This site asks a binder to cover exposed aromatic and aliphatic side chains while also accommodating the charges and backbone polar groups of the loops around them. It belongs to a Bacillaceae protein annotated as containing a replication factor A C-terminal domain, and the binder was a 116-residue nanobody.

Target sequence, possibly a single domain: MGKHYVVLSFFKTRKIDYVFNADEMTIVFPCPHCWENTTMDAVTSEWNCLQCKKDGNIFDLIHITKLEPISTKVDTFDPVKERAQINKKFELILGNPPKEKLHTLLIEIQHKVNAVLDFYIK

Starting nanobody: QVQLQESGGGLVQAGGSLRLSCAASGNISSTAPMGWYRQAPGKEREFVAGINGAMISYADSVKGRFTISRDNAKNTVYLQMNSLKPEDTAVYYCAAYRVRLDKNYWGQGTQVTVSS

This is the structural model for those sequences.
Amino acid sequence: MGKHYVVLSFFKTRKIDYVFNADEMTIVFPCPHCWENTTMDAVTSEWNCLQCKKDGNIFDLIHITKLEPISTKVDTFDPVKERAQINKKFELILGNPPKEKLHTLLIEIQHKVNAVLDFYIK
Amino acid sequence: QVQLQESGGGLVQAGGSLRLSCAASGNISSTAPMGWYRQAPGKEREFVAGINGAMISYADSVKGRFTISRDNAKNTVYLQMNSLKPEDTAVYYCAAYRVRLDKNYWGQGTQVTVSS
Repeated sequence: MGKHYVVLSFFKTRKIDYVFNADEMTIVFPCPHCWENTTMDAVTSEWNCLQCKKDGNIFDLIHITKLEPISTKVDTFDPVKERAQINKKFELILGNPPKEKLHTLLIEIQHKVNAVLDFYIK
Repeated sequence: QVQLQESGGGLVQAGGSLRLSCAASGNISSTAPMGWYRQAPGKEREFVAGINGAMISYADSVKGRFTISRDNAKNTVYLQMNSLKPEDTAVYYCAAYRVRLDKNYWGQGTQVTVSS
């Protein structure tokens, strides 16, 4: 089992937005110190931010994210639950809400659909 | 079309507190990284605080004084600013980052002025 699975699971379970480049085995995400884009090696989990010159690995991110211990009760992304939430928002839209609320509901649905697609497409 | 609306700025004495709010709307994920930057007159815009899921980041100059938080149901990010110093005087900008597009979206800014 490759170490990149563990690293990707860390990002997914903590809802940290990122881009994984499988050809290069890299993860792009905002630097935890200066928020400029930084690139992590998905195998070693090491990164070096070119902007602020700080470096780190997954253990540094564990400290930053107020980590609960990795356990059998990890709260992971669940597309079945996400689909249920999407359906509930469609039900609200079918109730003919005010224009402002309709706009909010549509944006929330778009975001949730993209999250589900990202989960499966990788 | 991403729209970010800041509020909560104003004038406060040194040692005081302010809470900034940033409501996000438009074509942006409710999980998109969001944060705060500031720009003082004659200086470059600098990072203040950011939240990306469970990852919360602060500039060294504000650690221990500022707290960033997020209400995902309202798609709103807050910046609680305590123990304010005259050096914190700046226009504070809300930013939303879309990692997939490598693009920041910016609010209009809200003025924070800390008098000595």

Every structure and every effect on binding described here was computed, and none was measured. Residues are numbered sequentially along each chain, without an antibody numbering scheme.

At the start, the binder's CDR2 lay against target Arg14, Ile16, Asp17 and Pro32, while CDR3 reached target Asp17 through Val19, Pro30 and Asn37. Binder Pro33 and Phe47 rested on target Trp35, and binder Asp60 formed a salt bridge with target Lys54.

Trial 1 made the replacement Gly26Ser in CDR1, and predicted target binding was preserved. Neither residue kept a steady contact with the target, although the pose shifted. The starting design was retained.

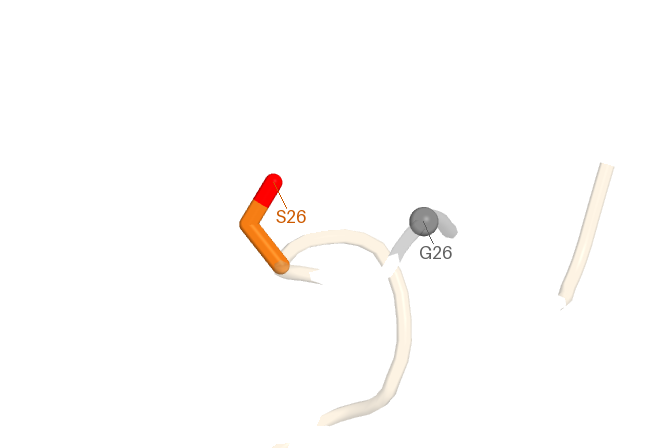
Gly26Ser, with the old binder laid onto the new pose and no target residue near enough to draw; close-ups show the old side chain in gray, the new in orange and target residues in blue. These views use one predicted model apiece and draw its polar contacts as dashes; the description keeps to bonds found in a majority of the models.

In trial 2, one would expect the CDR1 variant Ser29Asn to bind about as tightly as the starting design. Both polar side chains lacked a lasting partner on the target, and the replacement was not kept.

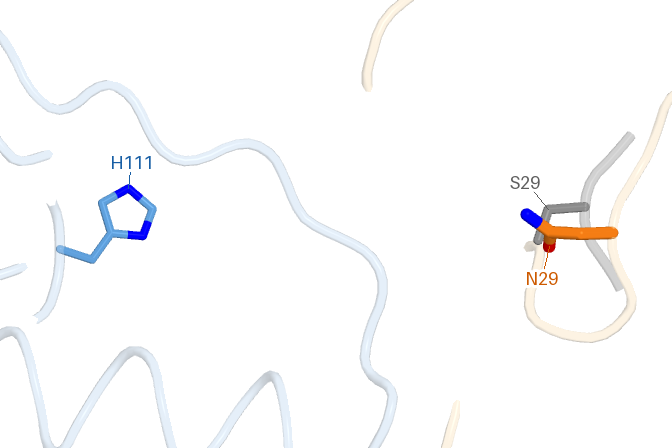
Ser29Asn, with target His111.

Trial 3 combined Ala54Gly in CDR2 with Asp102Asn in CDR3, giving a predicted binder equivalent to the start. Glycine gave up alanine's packing against target Arg14 and Thr65, but kept the backbone hydrogen bond to Arg14 and added one to target Lys66. Asn102 preserved the hydrogen bond to target Asn37 and also leaned against that residue. Neither replacement was carried forward from this trial.

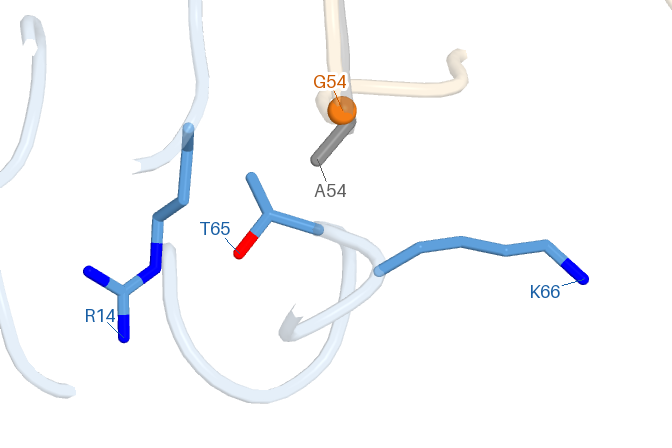
Ala54Gly, with target Arg14, Thr65 and Lys66.

With Tyr97Thr in CDR3, in trial 4, the binder's modelled hold on the target tightened. Tyrosine had lain against target Pro30 and Asn37 and hydrogen-bonded to the latter, whereas threonine only grazed Trp35 and Asn37. The pose shifted, bringing binder Asn52, Met55 and Ser57 onto target Trp35. In exchange, the Asp60 salt bridge was lost, as was the packing of binder Met55 on target Thr65 and binder Val99 on target Asp17. Removing the bulky ring may have let CDR2 settle around the tryptophan. This became the best design so far.

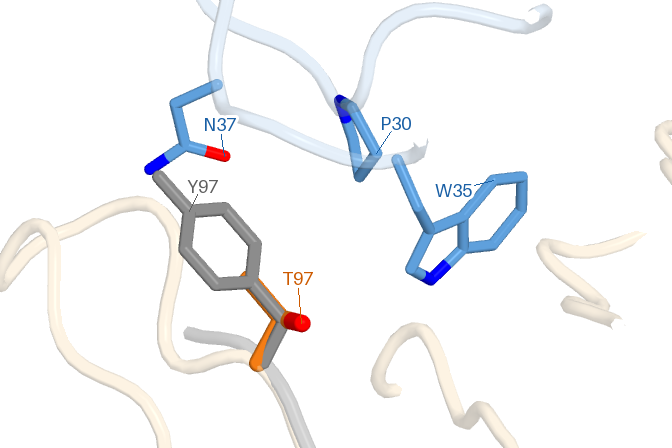
Tyr97Thr, with target Pro30, Trp35 and Asn37 and the old binder laid onto the new pose.

Trial 5 introduced Asn52Thr in CDR2, and the computed effect was favorable for binding. Threonine no longer packed against target Asp17, but kept the hydrogen bond to its backbone and the contacts with target Ile16 and Trp35. As the pose moved again, binder Thr31 met target Lys15, binder Gly53 formed a backbone hydrogen bond with that lysine, and binder Met55 reached target Pro30. A compact side chain offering both a hydroxyl and a methyl probably suited this partly polar, partly greasy spot. Thr52 was carried forward with Thr97.

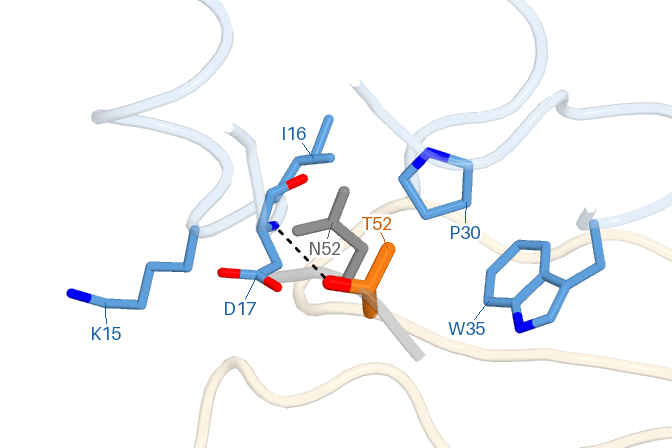
Asn52Thr, with target Lys15, Ile16, Asp17, Pro30 and Trp35.

Trial 6 set the CDR2 variant Ile51Pro against the best design so far, and its predicted binding was far inferior. Isoleucine had only brushed target Trp35, yet the variant could not be placed reliably on the target. Proline removes a backbone hydrogen-bond donor and restricts the chain, so it may have distorted the segment leading into binder Thr52.

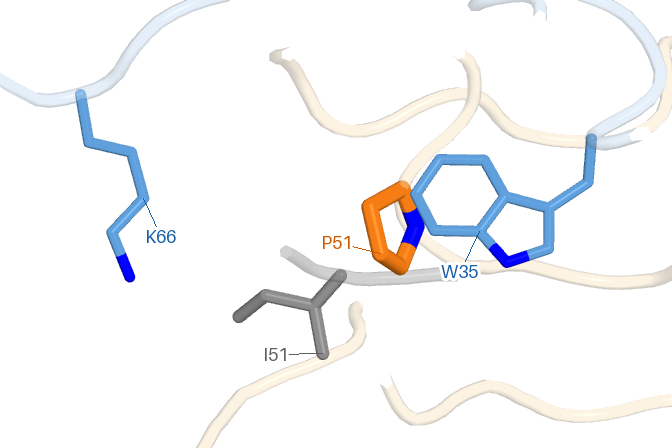
Ile51Pro laid onto the earlier design's pose, with target Trp35 and Lys66.

Trial 7 tested the CDR1 mutant Ala32Thr, and modelled binding was preserved. Neither residue engaged the target steadily. A salt bridge between binder Arg98 and target Asp17 disappeared at no evident cost, and alanine stayed.

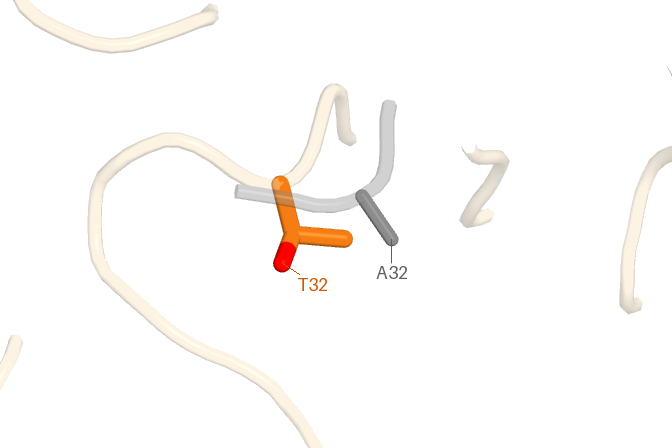
Ala32Thr, with no target residue close enough to draw.

In trial 8, the CDR2 variant Met55Val would be expected to bind far more weakly than the best design so far. Methionine had nestled among target Ile16, Pro30 and Trp35, while the valine variant had no dependable pose. Valine is also hydrophobic, but it is short and branches next to the backbone, suggesting that this patch needed methionine's reach and flexibility.

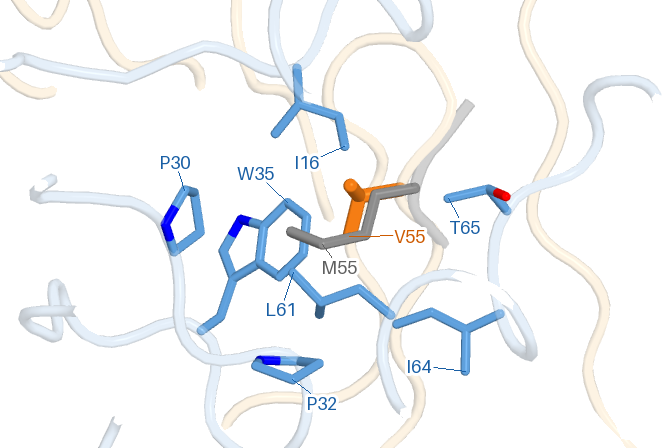
Met55Val laid onto the earlier design's pose, with target residues including Ile16, Pro30 and Trp35.

The CDR1 variant Thr31Ala, in trial 9, was predicted to be a binder equivalent to the best design so far. Threonine had rested against target Lys15, and alanine only skimmed Lys15 and Asp17. That packing apparently contributed little, though threonine remained in place.

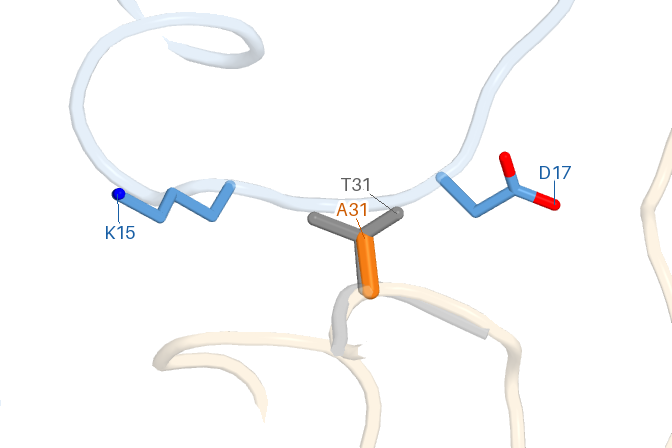
Thr31Ala, with target Lys15 and Asp17.

With Ala54Gly alone, in trial 10, the computed hold on the target was essentially unchanged. This CDR2 position again kept its backbone hydrogen bond to target Arg14, lost its packing there and gained a backbone bond to target Lys66. Loss and gain may have balanced, and the replacement was not adopted.

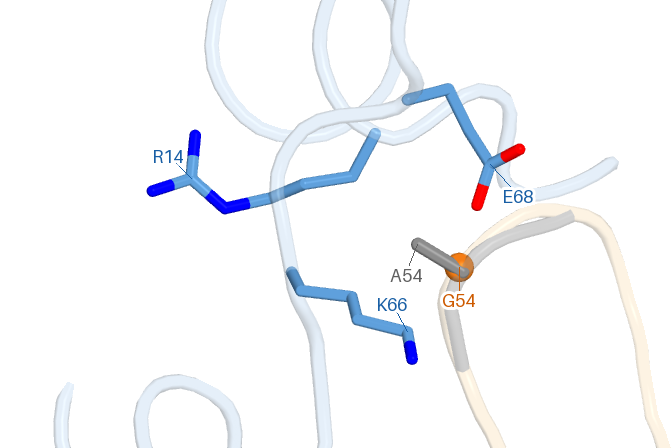
Ala54Gly, with target Arg14, Lys66 and Glu68 and the old binder laid onto the new pose.

Trial 11 made Thr52Leu in CDR2, with a strongly unfavorable predicted effect. Threonine had fitted against target Ile16 and Trp35 while bonding to the backbone of Asp17, and no trustworthy pose emerged with leucine. Both asparagine and threonine could make that hydrogen bond. Leucine's side chain cannot, and its bulk may also have crowded the site.

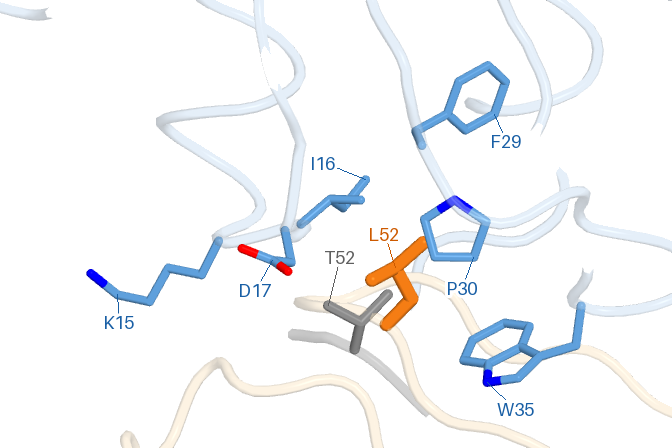
Thr52Leu laid onto the earlier design's pose, with target residues including Ile16, Asp17 and Trp35.

Trial 12 compared the CDR3 variant Asn104Ser with the best design so far, and its computed binding was inferior. Neither residue had a steady target contact. Elsewhere, binder Arg98 lost its salt bridge to target Asp17, and binder Val99 its backbone hydrogen bond to the same residue. The bridge from binder Asp60 to target Lys54, which had reappeared in the best design so far, also went. An indirect effect on the shape of CDR3 is plausible but unproven.

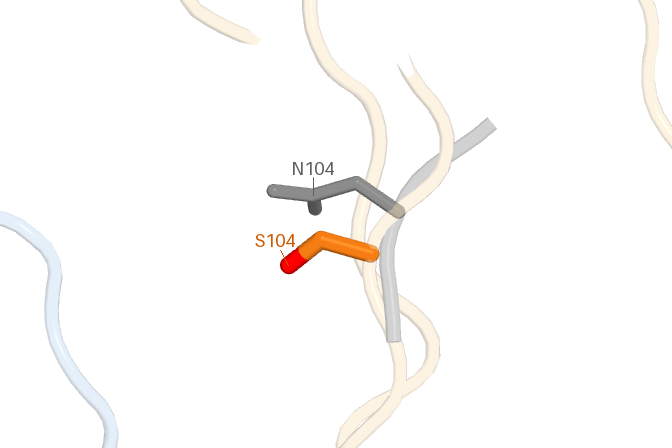
Asn104Ser, with no target residue close enough to draw.

Trial 13 tested the CDR3 mutant Arg98Ile, and predicted binding diminished. Arginine had lain against target Asp17 and paired with its charge, whereas the shorter, uncharged isoleucine found no lasting partner. The Asp60 salt bridge was also lost, and binder Val99 gave up its backbone bond to target Asp17 and its contact with target Phe29. Since Ala32Thr had shed the Arg98 bridge harmlessly, this wider loosening may explain more than the charge alone.

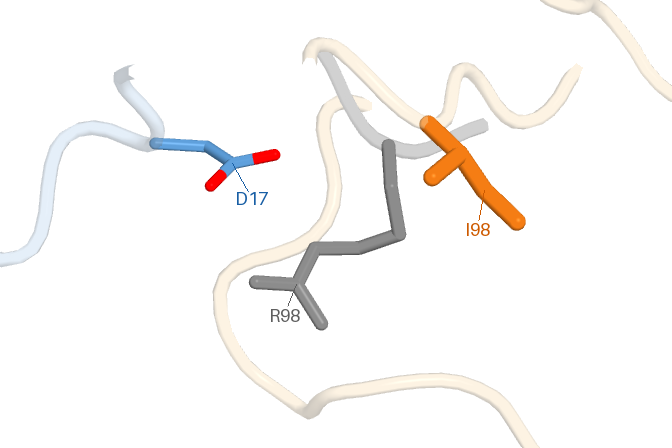
Arg98Ile, with target Asp17.

Trial 14 paired Met55Gly with Tyr58Asp in CDR2, and one would expect this variant to bind far more weakly than the best design so far. Its position on the target was uncertain. Glycine removed the side chain that had covered target Ile16, Pro30 and Trp35, while aspartate put a charge where tyrosine had lightly touched target His33. Losing methionine would fit the Met55Val result, but the two replacements were not separated.

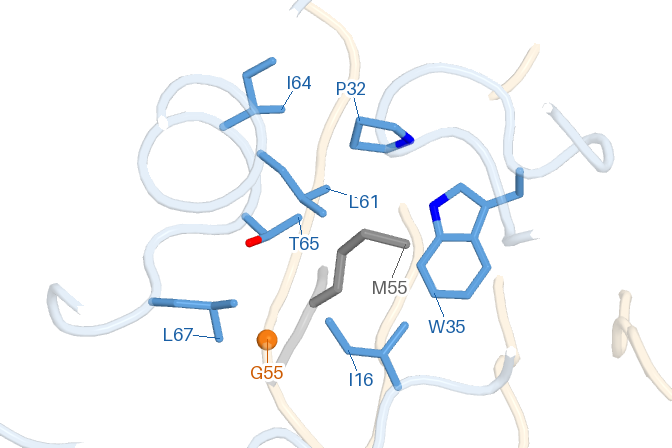
Met55Gly, with target residues including Ile16, Pro32 and Trp35.

Trial 15 combined Ser57Ala in CDR2 with Asp102Asn in CDR3, giving a stronger predicted binder than the best design so far. Alanine gave up serine's hydrogen bond to the backbone of target Pro32 but stayed against Pro32 and Trp35, nonpolar neighbors that may suit a methyl group. Binder Asp102 had by then no steady contact, whereas Asn102 hydrogen-bonded to target Asn37. Either replacement or both could account for the gain, and both were carried forward.

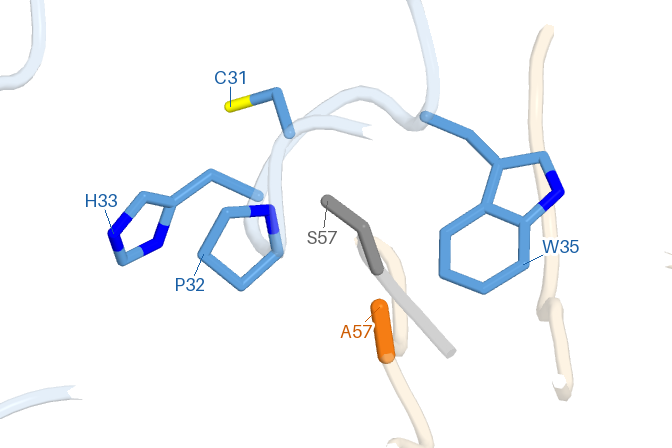
Ser57Ala, with target Cys31, Pro32, His33 and Trp35.

With Val99Leu in CDR3, in trial 16, the modelled hold on the target stayed about the same. Valine had contacted target Asp17, Tyr18, Val19, Val28, Phe29 and Pro30, with backbone hydrogen bonds to Asp17 and Asn37. Leucine kept only the packing on Asp17 and Tyr18, and binder Arg98 also let go of target Asp17. The contacts do not explain why so much could be lost without penalty. Valine was retained.

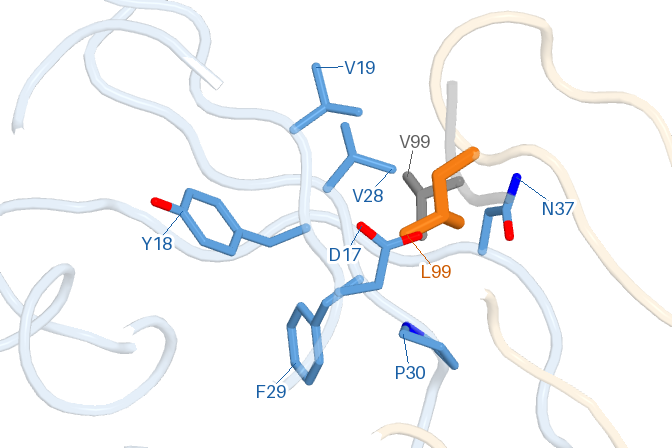
Val99Leu, with target residues including Asp17, Tyr18, Val19 and Pro30.

Trial 17 returned to Ala32Thr in the updated design, and the computed effect was neutral. As before, this CDR1 position had no steady contact with either side chain, and binder Arg98 lost its salt bridge to target Asp17, this time along with its packing. The replacement was not kept.

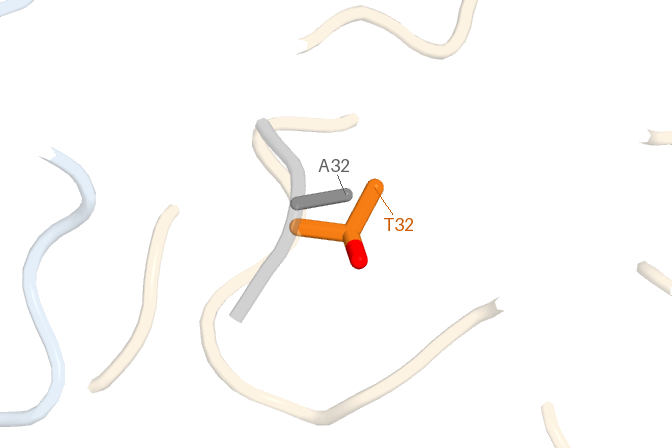
Ala32Thr, with no target residue within drawing distance.

Trial 18 set the CDR3 variant Lys103Ile against the best design so far, and its predicted binding was inferior. Neither side chain held the target, but target Asp17 lost its contacts with binder Arg98 and its hydrogen bond with binder Val99. Val99Leu had tolerated the same losses, so they do not by themselves explain this result.

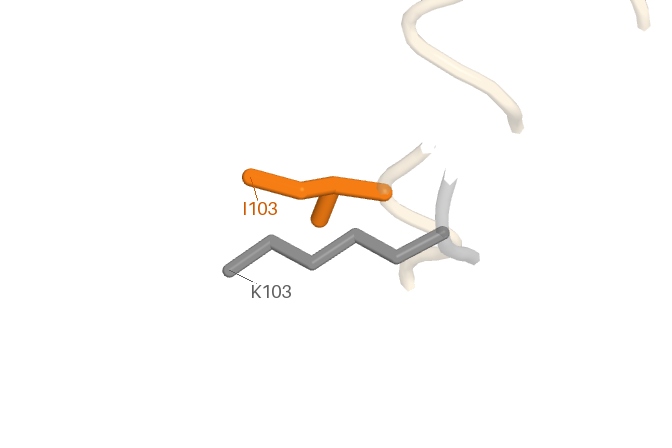
Lys103Ile, with the old binder laid onto the new pose and no target residue near enough to draw.

Trial 19 made Gly50Glu and Ala54Lys together in CDR2, and predicted binding was greatly diminished. Glycine had sat just within reach of target Trp35, and alanine had met target Arg14 and Thr65, with a backbone bond to the arginine. The variant yielded no reliable pose. Glutamate may have crowded the tryptophan, or lysine may have been repelled by the arginine, but neither replacement can be blamed alone.

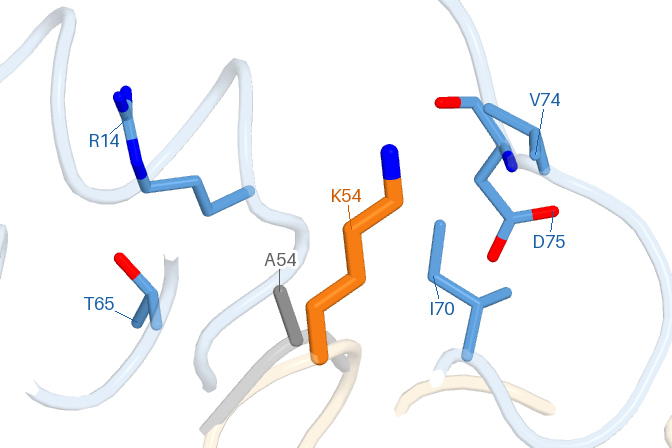
Ala54Lys laid onto the earlier design's pose, with target residues including Arg14 and Thr65.

The best design overall came from trial 15. It carried Asn52Thr, Ser57Ala, Tyr97Thr and Asp102Asn, had a confidently modelled interface, and was predicted to bind far better than the start.

Final nanobody: QVQLQESGGGLVQAGGSLRLSCAASGNISSTAPMGWYRQAPGKEREFVAGITGAMIAYADSVKGRFTISRDNAKNTVYLQMNSLKPEDTAVYYCAATRVRLNKNYWGQGTQVTVSS

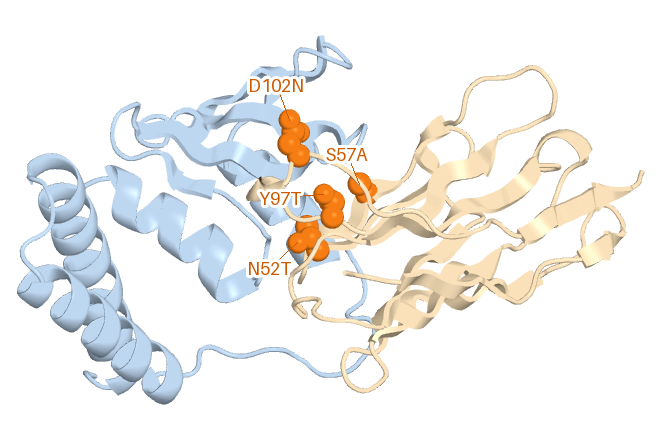
The whole final complex, with the target in pale blue, the binder in pale orange and the side chains that differ from the start as orange spheres.

The predictions favor a binder that closes around target Trp35 and its neighbors Ile16, Pro30 and Pro32, using binder Pro33, Phe47 and CDR2. They favor a long, flexible hydrophobic residue such as methionine at binder position 55, a compact hydrogen-bonding one such as threonine at 52, and threonine over the bulkier tyrosine at 97. Small residues at 53 and 54 suit backbone pairing with target Lys15 and Arg14, with either alanine or glycine serving at 54. Binder Ala57 and Asn102 are supported only as a pair.

In CDR3, the predictions accept valine or leucine at 99 and favor keeping Arg98, which faces target Asp17, along with Lys103 and Asn104, even though those two make no steady contact. They disfavor proline at 51, leucine at 52 and valine at 55, as well as Met55Gly with Tyr58Asp and Gly50Glu with Ala54Lys. The CDR1 replacements tried at 26, 29, 31 and 32 made little difference, whereas every large predicted loss came from CDR2, so that loop calls for the most care.